Interviewer: The target is UPF0223 protein B1NLA3E_05775, from Bacillales.

Target sequence: MEYQYPIEIDWSTNEIVDVIKFFECVEKGYEKGIDREELMKAYRRFKEIVPGKAQEKKICAEFEETSGFSPYLTVKAGKESNGLKIIKMKKR

Starting minibinder: SENRELAAVLRFAARRFLRTEDPEERRRVLDLGRDVISRMDSEEDEEYVREILEGMSPDEREQFLRAFRPFFPRRFHRLFRAFLAQ

Every structure and binding effect here is predicted by computation, with nothing measured. How does the first candidate, V9W, fare?

Designer: V9, on the binder's first helix, rests against the target's I16. The calculation strongly disfavors tryptophan here, so the starting design remains the current lead. The mutant has no reliable placement on the target, which leaves no new contacts to describe. Most likely the large indole ring cannot fit where valine sits.

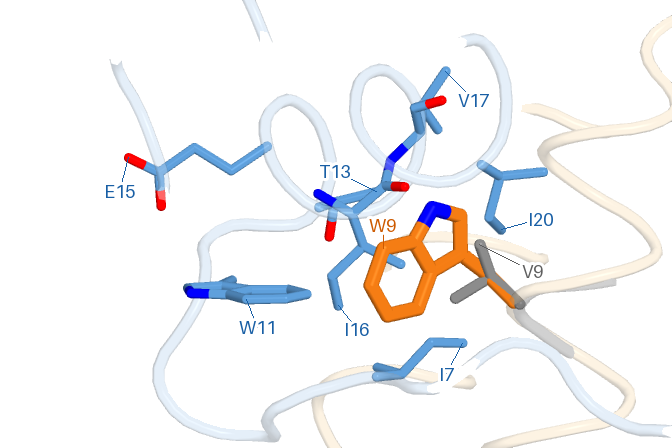
Binder mutation V9W is overlaid on the earlier design's pose, with the old side chain in gray, the new one in orange and target residues, including I16, V17 and I20, in blue. Each close-up shows one of several predicted models, with close polar atoms joined by dashes; the discussion ignores those that don't recur across predictions.

Interviewer: What about V9A, at the same position?

Designer: This trims the valine facing target I16 to a single methyl group. It is favored and becomes the current lead. A9 only grazes target I16 and I20, and binder R4 stops packing against target E24, though their salt bridge remains. Added contact doesn't explain the gain. Taken with the tryptophan result, it suggests that space is tight and a small residue lets the helix settle more comfortably.

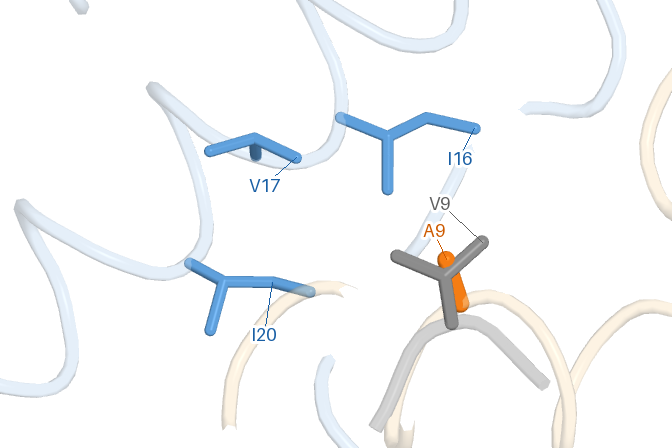
Binder mutation V9A is shown with target I16, V17 and I20.

Interviewer: What does E2L do?

Designer: Binder E2, at the start of the first helix, lies against target V17 and K21 and forms a salt bridge with that lysine. The calculation disfavors the mutation, so E2 stays. Leucine makes no lasting contact with the target. Its hydrophobicity might seem to suit V17, but the charge pairing is probably what holds this side chain in place.

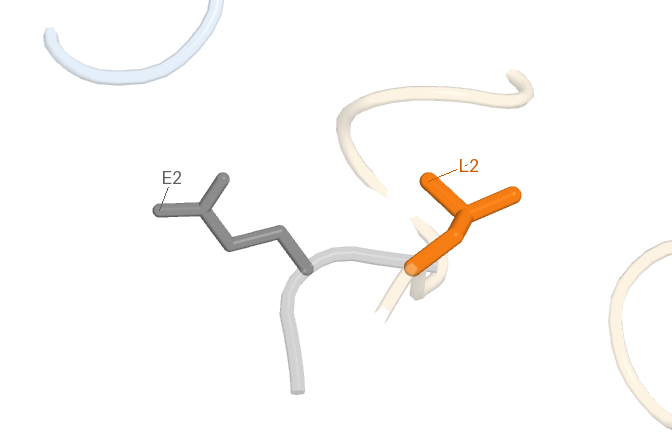
E2L is shown with the old binder overlaid on the new pose and no target residue near enough to draw.

Interviewer: And F12M, farther along that helix?

Designer: The ring of binder F12 sits against I7 and I9 in a target loop. Methionine is disfavored and is not kept. M12 still reaches target I7, but touches Q4 and Y5 in place of I9. Binder R16 gains a hydrogen bond to the backbone of target I7, while binder L32 loses its packing with target T13. A flexible chain seems to span the two isoleucines less well than a broad, rigid ring.

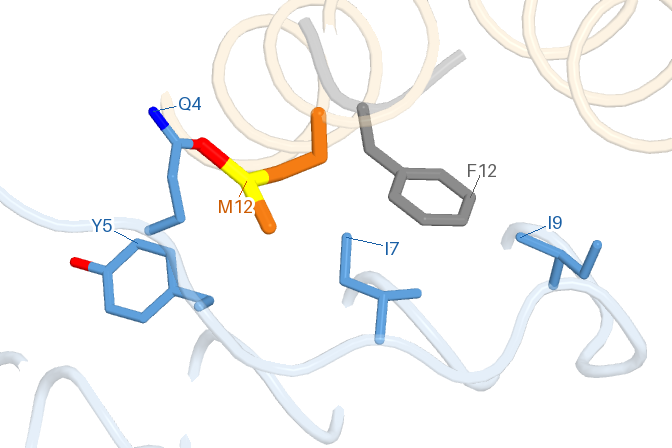
Binder mutation F12M is shown with target Q4, Y5, I7 and I9.

Interviewer: How about L18I+V36T+L79V?

Designer: Binder L18 and L79, on the first and fifth helices, have no stable target contact, and V36 on the second only brushes target T13. The calculation is essentially indifferent, and the current lead stands. I18 and V79 remain off the target, and T36 touches T13 just as lightly. Packing against target Y5 passes from binder A8 to R4. These modest substitutions probably lie too far from the main contacts to matter.

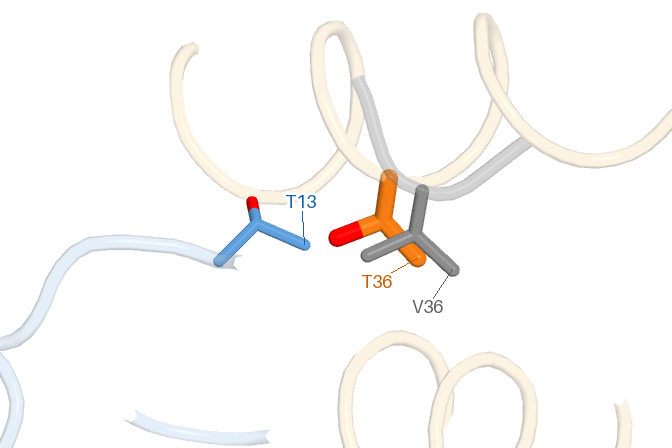
Binder mutation V36T is shown beside target T13.

Interviewer: R74E reverses a charge. What follows?

Designer: R74, on the binder's fifth helix, has no regular partner on the target. The candidate comes out about level and is set aside. E74 finds no partner either, so the charge is presumably too remote to affect the interface.

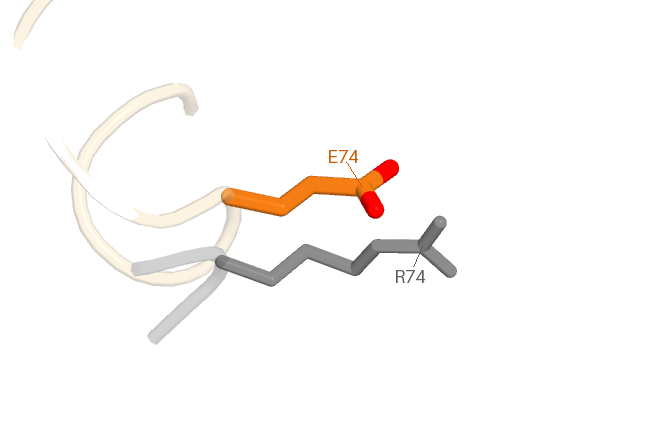
Binder mutation R74E is shown with no target residue close enough to draw.

Interviewer: And D59S?

Designer: Binder D59 lies on the fourth helix, off the interface. The calculation shows no real preference, so aspartate stays. Serine removes a negative charge but, like the old residue, makes no sustained contact with the target.

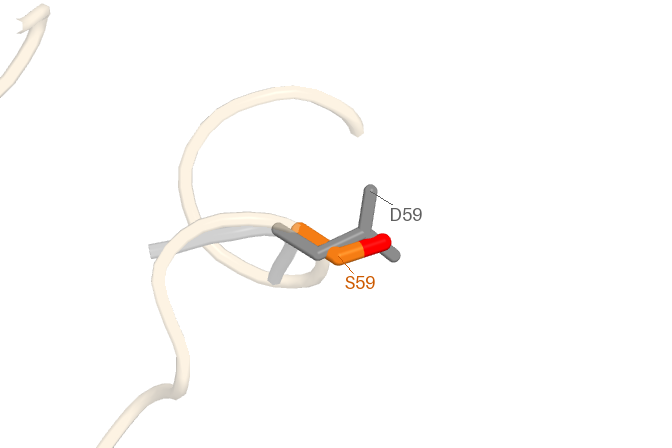
Binder mutation D59S appears with no target residue in drawing range.

Interviewer: What happens with R4E+E5M+F12M?

Designer: All three are on the binder's first helix. R4 forms a salt bridge with target E24, E5 lies against target V17, I20, K21 and E24, and F12 covers target I7 and I9. The combination is heavily disfavored and is dropped. No dependable bound arrangement emerges. R4E would turn attraction to target E24 into repulsion, and F12M is already disfavored alone, but the blame cannot be divided among the three.

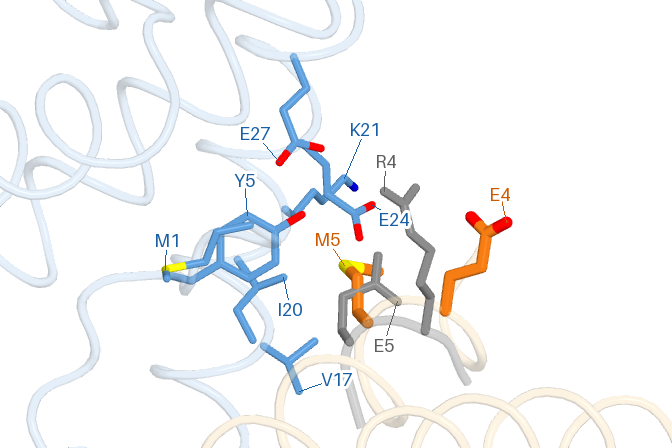
Binder mutations E5M and R4E are shown with target residues including Y5, V17, I20, K21, E24 and E27.

Interviewer: How does A8I+R11F+V29A compare?

Designer: On the binder's first helix, A8 touches target Y5 and R11 touches target Q4. On the second, V29 meets target I9. The calculation favors this candidate, which becomes the current lead, with V9A carried along. I8 keeps target Y5 and also reaches M1 and I20, F11 lies against target M1, and A29 only skims target I9. Binder F12 gains contact with target E8, while binder R15 loses target Q4. More hydrophobic packing around the target's N-terminus is a plausible reason, though none of these mutations is tested alone.

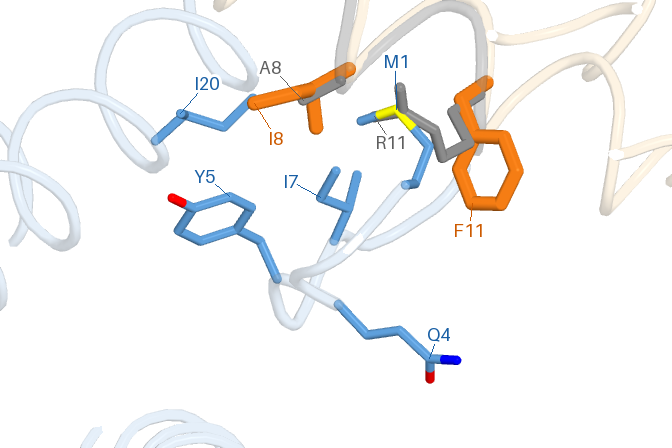
Binder mutations A8I and R11F are shown with target M1, Q4, Y5, I7 and I20.

Interviewer: What does E5W do to that design?

Designer: Binder E5 lies along the target helix at V17, I20, K21 and E24, close to the like charge of that last residue. Tryptophan is strongly disfavored, so glutamate stays. W5 retains all those neighbors and even hydrogen bonds to target E24. However, binder E2 loses its packing against target V17 and K21, along with its salt bridge. The bulky ring may displace the start of the helix, costing more than relief of the repulsion gains.

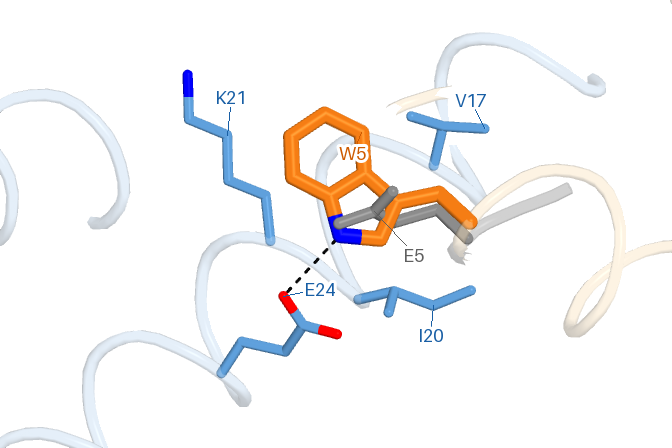
Binder mutation E5W is shown against target V17, I20, K21 and E24.

Interviewer: And R16Q+R39Q+L84A?

Designer: Binder R16, on the first helix, leans on target I9. R39, on the second, touches target T13 and hydrogen bonds to N14, while L84 sits in a binder loop off the interface. The result is roughly neutral, and the current lead is unchanged. Both glutamines only graze the old partners, and A84 stays off the target. Binder I8 and F11 pick up target Y3, while binder L32 loses target T13. Either gains offset losses or these arginines contribute little.

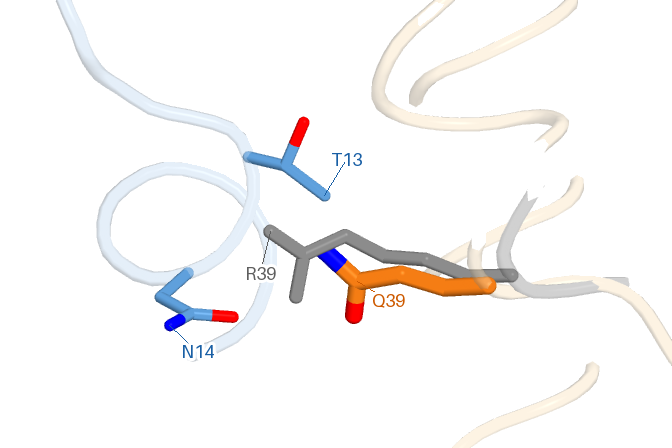
Binder mutation R39Q is shown with target T13 and N14.

Interviewer: What about V36T by itself?

Designer: In the current lead, binder V36 rests against target T13. The mutation is neither favored nor disfavored, and valine is retained. Threonine has a similar shape, and its hydroxyl allows a hydrogen bond to T13. Binder R4, I8 and I52 also gain packing with target Y5, Y3 and M1, respectively. The site seems to accept either chemistry, and extra contacts need not mean stronger predicted binding.

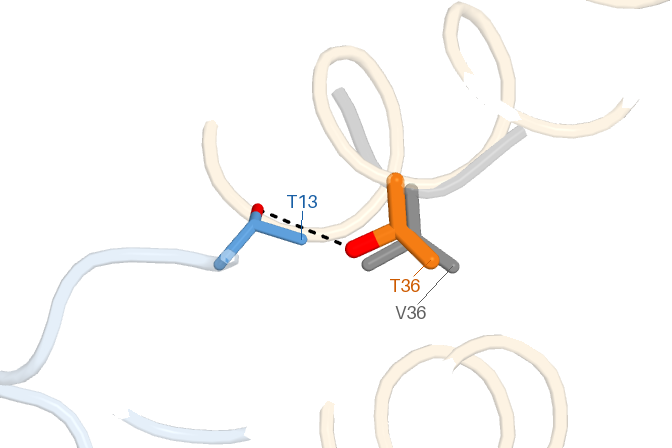
Binder mutation V36T is drawn next to target T13.

Interviewer: How does E24G fare, at the binder's own E24?

Designer: That glutamate is on the second helix and has no persistent target contact. The calculation sees little difference, so the mutation is not adopted. G24 doesn't engage the target either. Glycine often destabilizes helices, but no such cost is evident in the predicted binding.

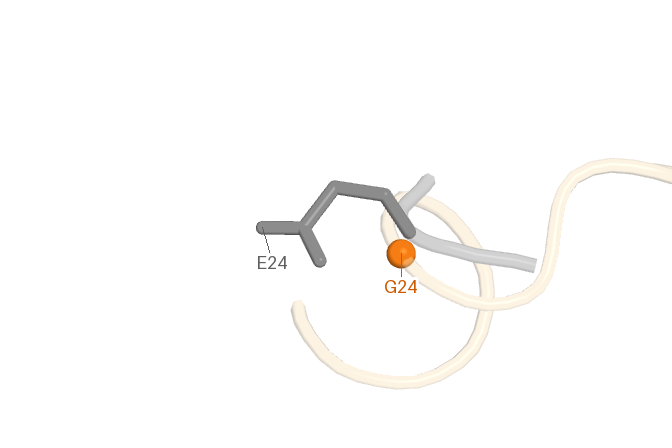
Binder mutation E24G is shown with no target residue near enough to include.

Interviewer: And E46Q?

Designer: E46, on the binder's third helix, also lies outside the interface. This is about a tie, and the current lead holds. Q46 has no steady partner on the target. Binder F11 gains contact with target Y3, apparently to little effect.

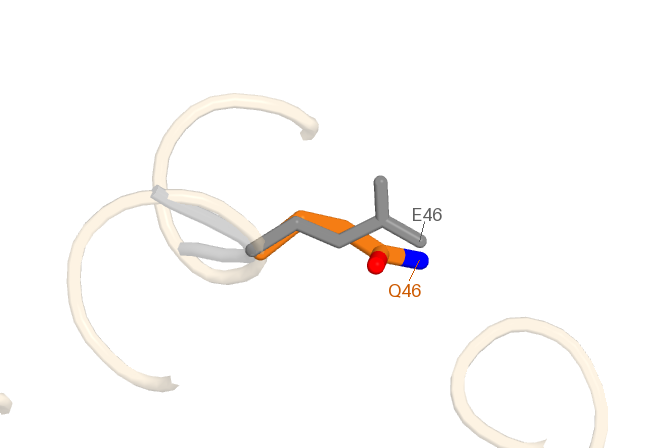
Binder mutation E46Q appears without any target residue close enough to draw.

Interviewer: What does F12R do?

Designer: Binder F12 now lies across target I7, E8 and I9. The calculation sharply disfavors arginine, and phenylalanine stays. The mutant cannot be placed on the target with confidence. Although arginine could in principle pair with target E8, it would put a charge beside two hydrophobic isoleucines. Together with F12M, this suggests that both nonpolar character and ring shape matter here.

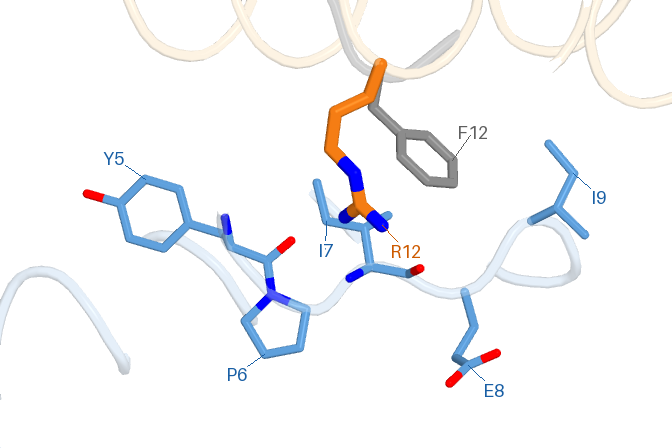
Binder mutation F12R is overlaid on the earlier design's pose, with target Y5, P6, I7, E8 and I9.

Interviewer: How about E5N+R16H+A29L?

Designer: Binder E5 contacts target V17, I20, K21 and E24, while binder R16 rests on target I9 and A29 just brushes it. This candidate is strongly disfavored and is discarded. N5 keeps only target V17 and I20, H16 loses stable contact, and L29 fits against target I9. Binder E2 no longer packs against target V17 and K21, and binder F11 leaves target M1. The disturbance at E2 recalls E5W and hints at position 5, but the other two mutations could also be responsible.

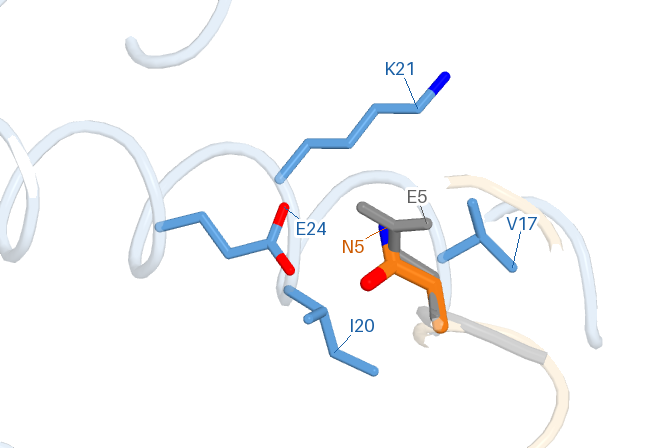
Binder mutation E5N is shown with target V17, I20, K21 and E24.

Interviewer: Which design comes out best overall?

Designer: The one carrying A8I+V9A+R11F+V29A. The calculation strongly favors it over the starting design and predicts its interface with confidence.

Final sequence: SENRELAIALFFAARRFLRTEDPEERRRALDLGRDVISRMDSEEDEEYVREILEGMSPDEREQFLRAFRPFFPRRFHRLFRAFLAQ

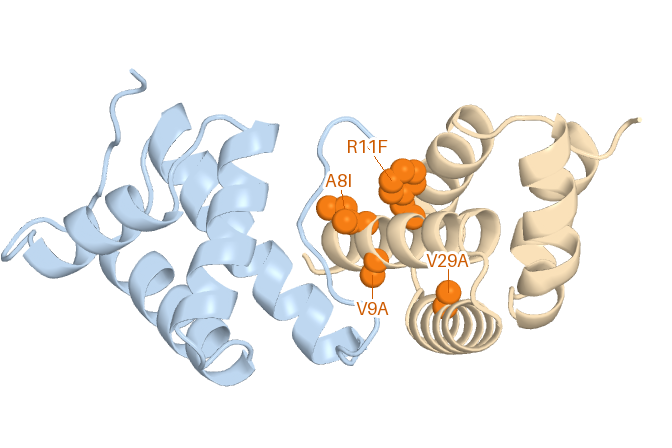
The whole final complex shows the target in pale blue and the binder in pale orange, with the side chains of A8I+V9A+R11F+V29A as orange spheres.

Interviewer: So what does this target want from a binder?

Designer: The predictions favor an interface carried by the binder's first two helices. On the first, they prefer a small residue at position 9, facing target I16 and I20, and phenylalanine at 12, across target I7 to I9. Hydrophobic I8 and F11 near target M1 are favored as a set with A29. Charged residues complete that face: binder E2 pairs with target K21, binder R4 pairs with target E24, and binder E5 is best retained despite the like charge nearby.

On the second helix, binder R28 pairs with target D10, L32 covers target T13 and I16, and D35 hydrogen bonds to target T13, though no mutation tests those three. Binder position 36 accepts valine or threonine, R16 and R39 tolerate glutamine in the combination tried, and changes away from the interface make little difference. The predictions argue against tryptophan's bulk at binder position 5 or 9, trading the charge at 2 for leucine, and replacing the ring at 12 with a flexible or charged side chain.